# A nanobody against the chloroplast ATP synthase epsilon chain: problems and solutions

The target is the epsilon chain of chloroplast ATP synthase, part of the enzyme's rotor, from Eustigmatophyceae.

Target sequence: MLITTNILATNRTITNWKVKEAVLPTTTGELGILPNHSRLLTALDIGVLRIKAENNWVPIVVLDGIAEIKDNNLKIIVRQVEELSDIKIDIDQAKKELDETIENLAKSNKQNEKLLNTINLKRSLARFQALSFAQSNSN

The binder is a nanobody, numbered sequentially along the chain.

Starting binder sequence: QVQLQESGGGLVQPGGSLRLSCAASGSISSKNIVGWYRQAPGKQREPVAISLSPSFMLYAEPVKGRFTISRDNAQNKVYLQMNSLKPEDTAVYYCWLYNLDGAQNSWGQGTQVTVSS

Co-folded model of the target and the binder:
């Protein structure tokens, strides 16, 4: 039993993707979606979307958006996505960038700097988590 | 605005252990990043241990394997267990909390840790 997944972003469109399971990075926490999930509309935060396809988990970094599940159709509309192939840095460089964004956040004094640095942290954390997830799931 | 208060600092011999505690005036949740920074005399404040979530922690290289950050959500506290202490660990230790929803930093006033024979 499968979920039909459609992902729409400014930089990517994925249609009719048949998947076994999804884990969504909602604004209130991670939300698991299995076949026959009840109808739901939820907001997505910057984070890692995880999709189980063909017995493998595939991490996808997403920026803010929404998700709807209805009748085994999962529709995801987000600003941007980054698949593993889009992340051109290795896990060590991703760790360095994460550390840098934490430092910038800790040093922030003005509210506009804090807001920008929070977005940068969430994105760098999602990239690092996606790379870490891929590494732990490899043979 | 969350207020933070550190405790548990003091004088300890090399090889000893200390447990720092940080009490928060409000709830600590998965929406909070918490951590410990330190500043030795004449040096810049540097990160020691950061808990990005209840299950994801980062440690500075000099303290890996010796220090452990943890949370107690029921008591709104953050801890730093410091083992195998070295003279190089001598510093003022600061608790840090960042609220992801409100984009706000909170810093404690610091607690002194001195490691000397």
């Amino acid at each position: 039993m499968l979920i039909t997944t459609n992902i729409l972003a400014t930089n990517r469109t994925i249609t009719n993707w048949k998947v076994k399971e999804a884990v969504l990075p909602t604004t209130t926490g991670e939300l698991g979606i299995l076949p026959n999930h009840s109808r739901l509309l939820t907001a997505l935060d910057i984070g890692v979307l995880r999709i189980k396809a063909e017995n493998n988990w595939v991490p996808i970094v997403v920026l803010d958006g929404i998700a709807e599940i209805k009748d085994n159709n999962l529709k995801i509309i987000v600003r941007q996505v980054e698949e593993l192939s889009d992340i051109k840095i290795d896990i060590d460089q991703a760790k360095k960038e994460l550390d840098e964004t934490i430092e910038n956040l800790a040093k922030s004094n003005k509210q506009n700097e804090k807001l920008l640095n929070t977005i940068n942290l969430k994105r760098s954390l999602a990239r690092f988590q996606a790379l870490s997830f891929a590494q732990s799931n490899s043979n | 605005q969350v207020q933070l208060q550190e405790s548990g600092g003091g004088l300890v011999q090399p090889g000893g252990s200390l447990r720092l505690s940080c009490a928060a005036s409000g709830s600590i949740s998965s929406k909070n990043i918490v951590g410990w920074y330190r500043q030795a005399p004449g040096k810049q404040r540097e990160p020691v241990a950061i808990s990005l979530s209840p299950s994801f922690m980062l440690y500075a290289e000099p303290v890996k394997g010796r220090f452990t950050i943890s949370r107690d959500n029921a008591q709104n506290k953050v801890y730093l267990q410091m083992n195998s202490l070295k003279p190089e660990d001598t510093a003022v230790y600061y608790c840090w909390l960042y609220n992801l929803d409100g984009a706000q930093n909170s810093w404690g006033q610091g607690t002194q840790v001195t490691v000397s024979s």

Every structure and every verdict on binding below is computed; nothing here has been measured.

The site is mostly helical, running from the target's K95 to F128. It offers greasy residues (L98, I102, L105, A106, L121, L125, F128) beside charged ones (K95, D99, E103, K114, K122). The binder's I50, L52, F56 and L58 in CDR2 and W96 in CDR3 cover much of the greasy part. Y98 and N105 in CDR3 add hydrogen bonds, and K31 in CDR1 reaches the backbone of the loop residue T27.

## Y to L at position 98, N to S at position 105

Problem: Both positions are in CDR3. How does the template fare when an aromatic residue becomes aliphatic and an amide becomes a small hydroxyl?

Solution: The double mutant is far inferior by the score, so the template stays. Y98 touches the target's L105 and T118 and hydrogen-bonds to T118 and to the backbone of K114; N105 bonds to the backbone of L105. The model finds no dependable placement for the mutant. The two mutations are not separated, so neither can be blamed.

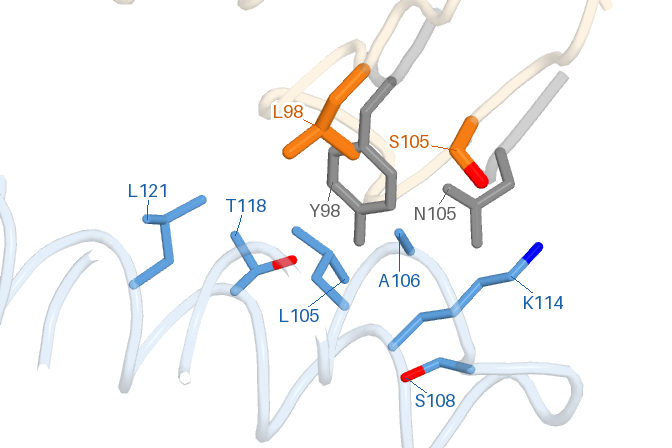
Y to L at position 98 and N to S at position 105, near the target's L105, K114 and T118; the old side chain is gray, the new one orange and the target's residues blue. Dashes in these pictures mark polar contacts in a single prediction; the text follows the consensus of the predictions, so the two can differ.

## L to R at position 58

Problem: Position 58 is in CDR2. What happens when its greasy side chain becomes a long, positively charged one?

Solution: Computed binding goes up, and R58 joins the template. L58 rests on the target's K95 and L98. R58 still lies along K95, an unfavorable pairing of like charges, but forms a salt bridge with D99. That opposite-charge partner probably outweighs the repulsion, and a few CDR3 contacts lost elsewhere.

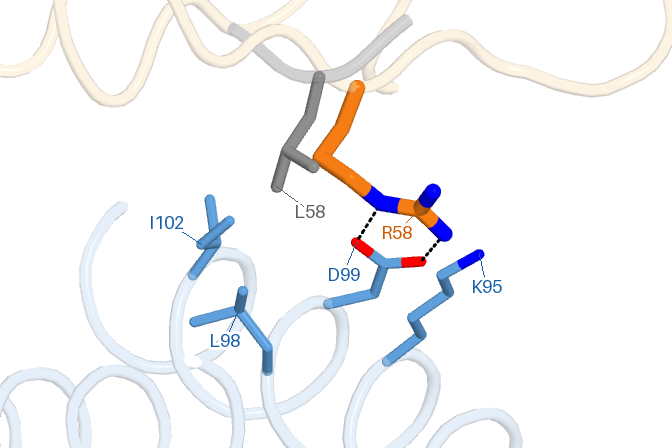
L to R at position 58, with the target's K95, L98, D99 and I102.

## Y to N at position 98, A to L at position 103

Problem: In CDR3, an aromatic residue shrinks to an amide while a small alanine grows. Does the exchange pay?

Solution: The predicted effect is close to neutral, and the template is unchanged. N98 keeps contact with the target's L105 but loses both of tyrosine's hydrogen bonds. L103 spreads from K114 onto L115 and T118, and its backbone bonds to K114. Gains at one position may offset losses at the other, though the pair alone cannot show it.

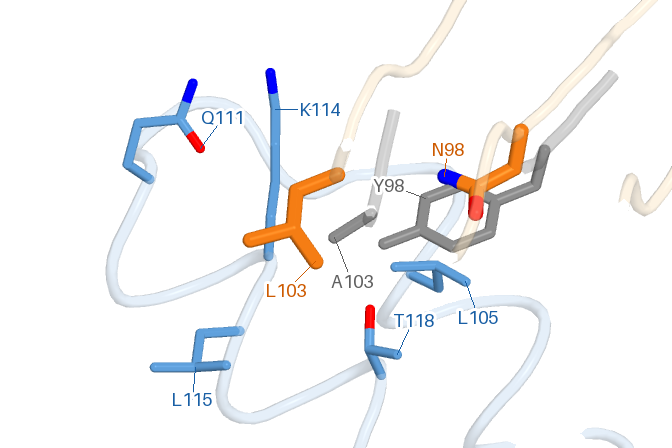
Y to N at position 98 and A to L at position 103, with the target's L105, Q111, K114, L115 and T118.

## Y to N at position 98

Problem: What does the same CDR3 mutation do alone, with A103 left in place?

Solution: Predicted binding is again about level with the template, which stays. N98 touches only L105, without the bonds to T118 and the K114 backbone. Those bonds therefore seem to contribute little to the score, and L103 in the previous mutant was not needed to make up for their loss.

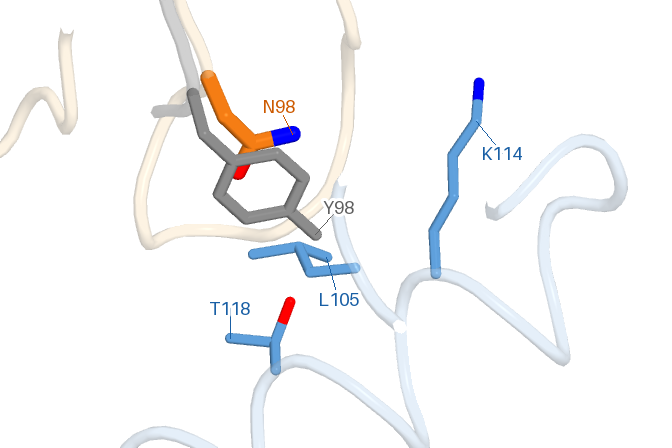
Y to N at position 98, with the target's L105, K114 and T118.

## R to Y at position 58

Problem: Can a large, neutral aromatic residue replace the template's arginine in CDR2?

Solution: This mutant is computed to be strongly unfavorable, and R58 remains. The arginine's salt bridge with the target's D99 has no equivalent in tyrosine, which carries no charge. That loss is a likely reason the model no longer places the binder with confidence.

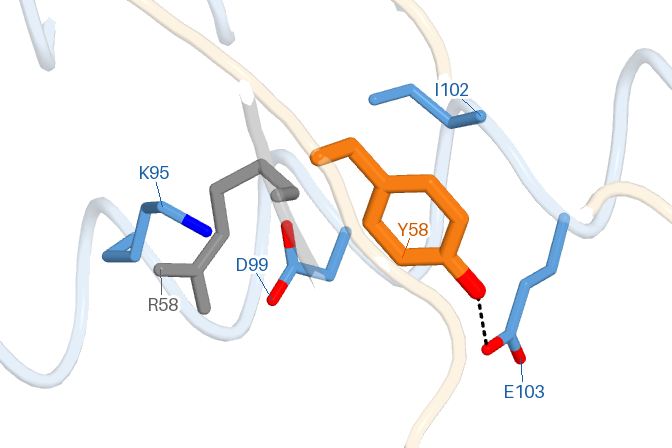
R to Y at position 58, with the target's K95, D99, I102 and E103.

## I to V at position 33, R to L at position 58

Problem: Isoleucine in CDR1 loses one carbon, and position 58 returns to leucine. Is the template matched?

Solution: Predicted binding is weaker, and neither mutation is kept. L58 regains the target's L98 and still touches K95, but gives up the salt bridge with D99. V33 makes only marginal contact with L121, where I33 sits snugly. Losing the charge pair fits the earlier gain from R58; the share due to V33 is unknown.

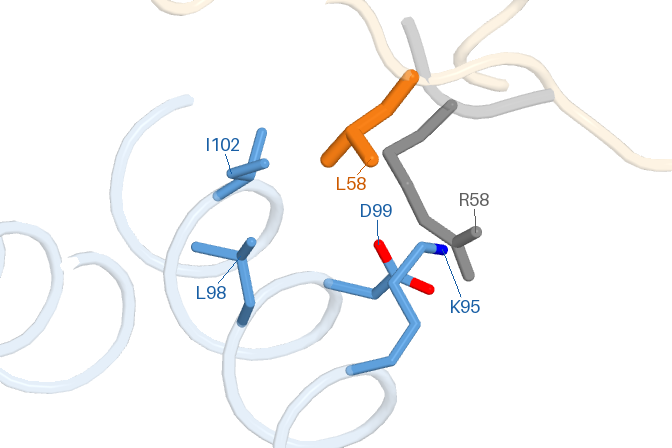
R to L at position 58, with the target's K95, L98, D99 and I102.

## R to M at position 58, W to F at position 96

Problem: Methionine is long and flexible but uncharged; phenylalanine is a smaller aromatic than tryptophan. Do they serve in CDR2 and CDR3?

Solution: By the score the double mutant is far inferior, and the template holds. R58 pairs with the target's D99, while W96 covers I102 and A106. No reliable pose emerges for the mutant. Methionine cannot form the salt bridge, which probably hurts, but the effect of F96 is not isolated.

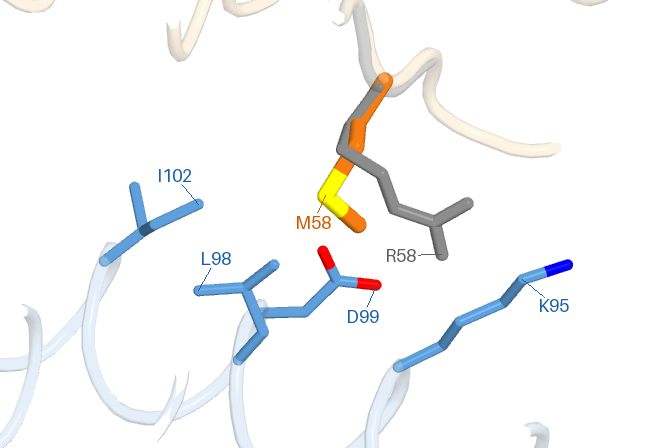
R to M at position 58, laid onto the earlier design's pose, with the target's K95, L98, D99 and I102.

## L to F at position 52, A to V at position 103

Problem: Two greasy side chains change shape, one in CDR2 and one in CDR3. Is there room for the added bulk?

Solution: Computed binding goes down sharply, and both mutations are dropped. L52 sits against the target's L98 and I102, and A103 against K114; the mutant has no trustworthy placement. The bulky ring at 52 may fit poorly, but the pair is not separated and the contacts do not settle it.

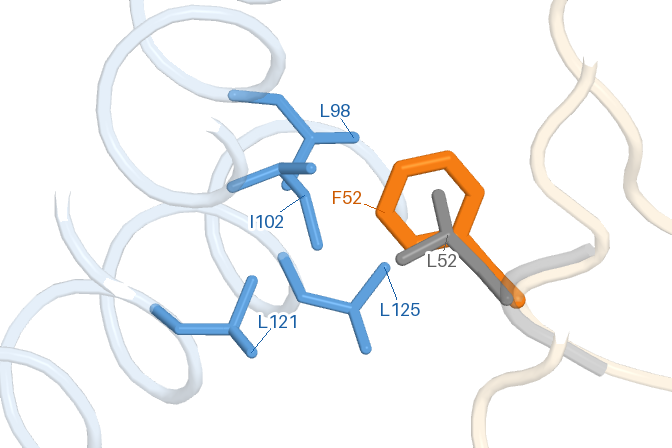
L to F at position 52, with the target's L98, I102, L121 and L125.

## R to I at position 58, Y to D at position 98

Problem: CDR2 loses a positive charge while CDR3 gains a negative one. Does the rearranged charge suit the site?

Solution: The predicted effect is strongly negative, and the template stands. The salt bridge from R58 to the target's D99 cannot form with isoleucine, a plausible part of the failure. D98 replaces a tyrosine that touches L105 and bonds to T118 and the K114 backbone, but its own effect cannot be read from this pair.

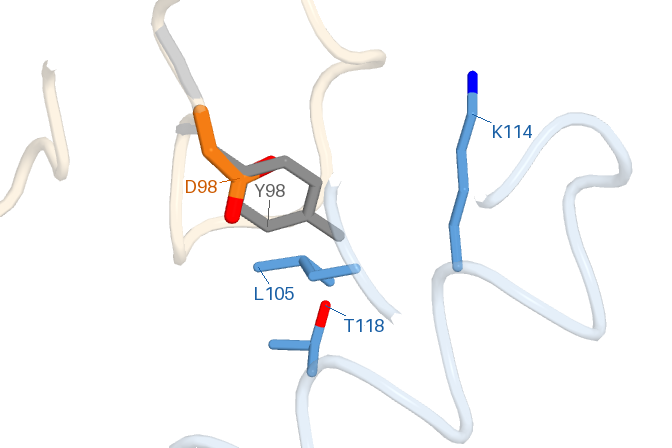
Y to D at position 98, laid onto the earlier design's pose, with the target's L105, K114 and T118.

## Y to R at position 98, A to K at position 103

Problem: How does the site respond to two new positive charges in CDR3?

Solution: Far weaker binding is predicted, and the template is kept. Y98 and A103 both lie against the target's K114, itself positively charged. Repulsion is a reasonable inference for the lack of a confident pose, though this mutant does not show which mutation matters more.

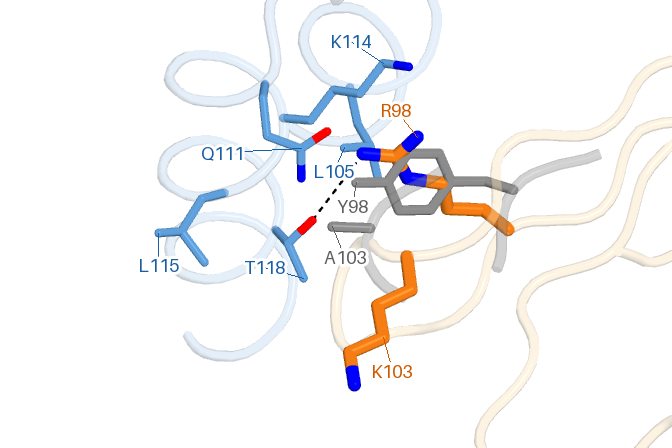
Y to R at position 98 and A to K at position 103, with the target's L105, Q111, K114, L115 and T118.

## I to V at position 33, L to F at position 100

Problem: CDR1 gives up a little bulk and CDR3 gains an aromatic ring. Does the trade help?

Solution: It is computed to be much worse than the template, which does not change. Yet F100 adds the target's T118 and L121 to leucine's contact with K122, and R58 gains L98. V33 all but loses L121. The contacts do not explain so large a drop, and the two mutations are not told apart.

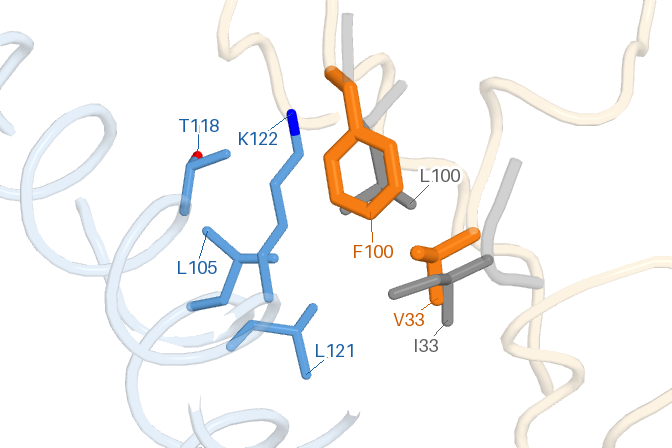
I to V at position 33 and L to F at position 100, with the target's L105, T118, L121 and K122.

## N to Y at position 105

Problem: What if the small amide late in CDR3 becomes a large aromatic residue?

Solution: This mutant is far inferior by the score, and N105 stays. The asparagine side chain hydrogen-bonds to the backbone of the target's L105 and S108. With tyrosine, the model offers no pose to rely on. The much larger side chain is probably hard to accommodate here.

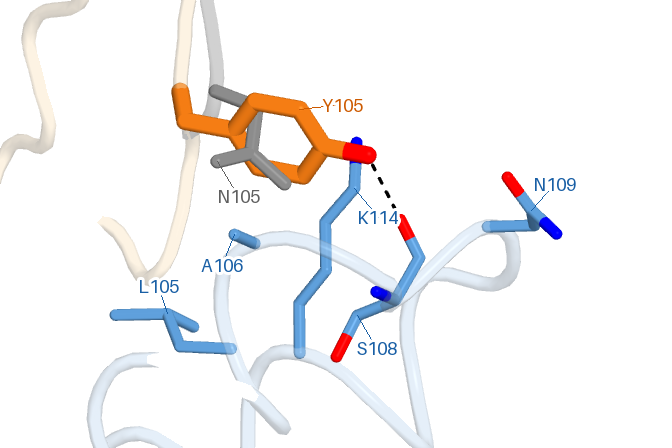
N to Y at position 105, with the target's L105, A106, S108, N109 and K114.

## Y to R at position 98

Problem: Arginine at this CDR3 position appeared earlier beside K103. How does it do alone?

Solution: Computed binding still falls steeply, so R98 is enough to spoil the template without K103. Asparagine here was neutral, so losing tyrosine's hydrogen bonds is unlikely to be the main cause. A positive charge near the target's K114 is the likelier one.

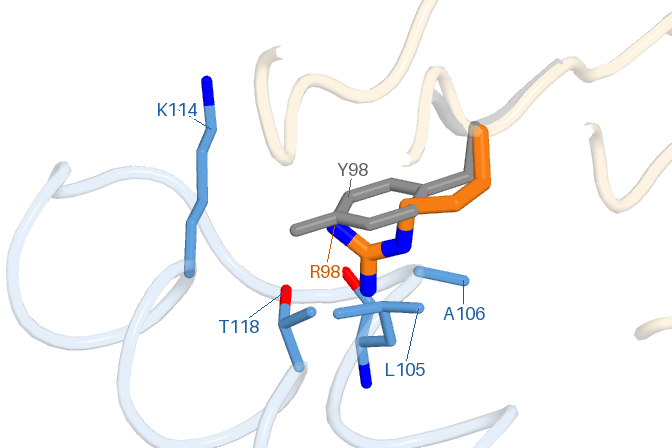
Y to R at position 98, laid onto the earlier design's pose, with the target's L105, A106, K114 and T118.

## L to I at position 52, Y to V at position 98

Problem: CDR2 swaps one aliphatic residue for its isomer, and CDR3 trades an aromatic for a small greasy one. What is the net effect?

Solution: The double mutant is superior by the score, and both mutations enter the template. I52 keeps the target's L98 and I102. V98 keeps L105 but drops the bonds to T118 and the K114 backbone. Nearby, the backbones of L100 and A103 gain bonds to K122 and Q111. A small shift of CDR3 may help, but the credit cannot be divided.

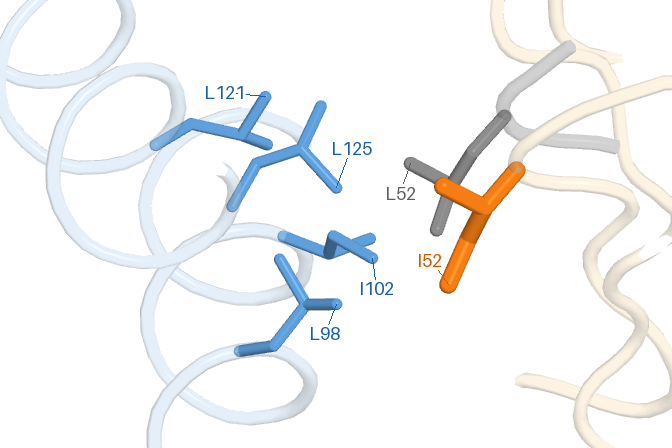
L to I at position 52, with the target's L98, I102, L121 and L125.

## N to T at position 105

Problem: Threonine is small and polar like asparagine, but carries a methyl group. Does it suit the end of CDR3?

Solution: Predicted binding is stronger, and T105 is carried forward. The asparagine's bond to the backbone of the target's L105 gives way to packing on L105 itself and a hydrogen bond to K114. A side chain that is part greasy, part polar seems to match this spot.

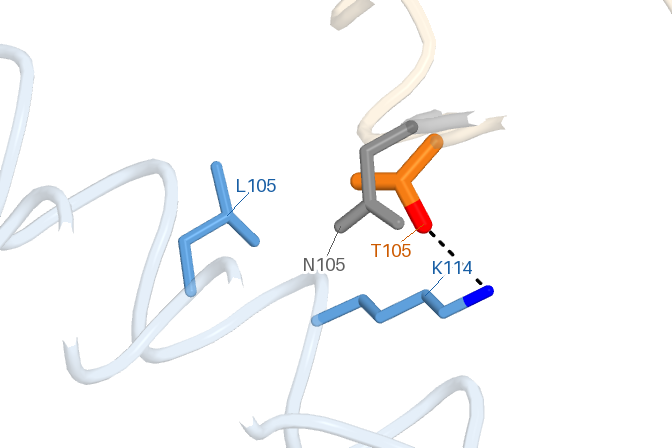
N to T at position 105, with the target's L105 and K114.

## The best design and what this target wants

The last mutant is the best design overall, and is predicted to be far better than the start. It carries R58, I52, V98 and T105.

Final binder sequence: QVQLQESGGGLVQPGGSLRLSCAASGSISSKNIVGWYRQAPGKQREPVAISISPSFMRYAEPVKGRFTISRDNAQNKVYLQMNSLKPEDTAVYYCWLVNLDGAQTSWGQGTQVTVSS

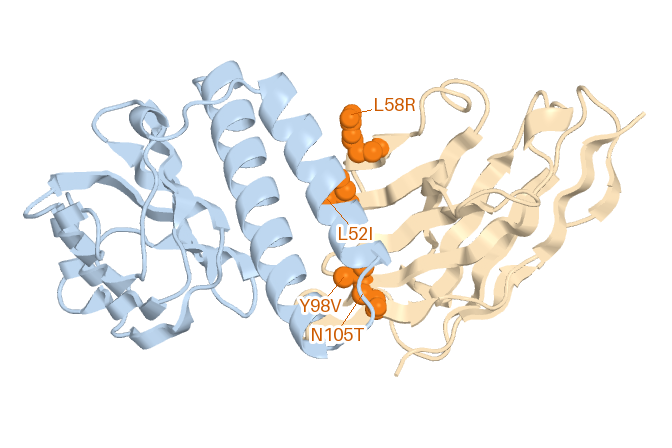
The whole final complex, target pale blue and binder pale orange, with the side chains that differ from the start as orange spheres.

The predictions favor a greasy core with one well-placed positive charge. At position 58, arginine facing the target's D99 does better than any uncharged residue tried. At 52, an aliphatic side chain against L98 and I102 is favored; phenylalanine failed, though only alongside another mutation.

Position 98 does not need tyrosine's hydrogen bonds: asparagine is neutral, and valine belongs to an improved pair. Arginine is best avoided there, close to K114. Position 105 favors a small side chain that can both pack and hydrogen-bond, as threonine does, and not a bulky tyrosine.

Keeping I33 on L121, W96 on I102, L105 and A106, and L100 near L121 and K122 looks prudent, although their replacements were only tried in company. The framework's Y37, P47 and W107 also line the interface, around E103 and A106, and were never varied. One possible weak point remains: the binder's D101 lies near the target's D45, a pairing of like charges.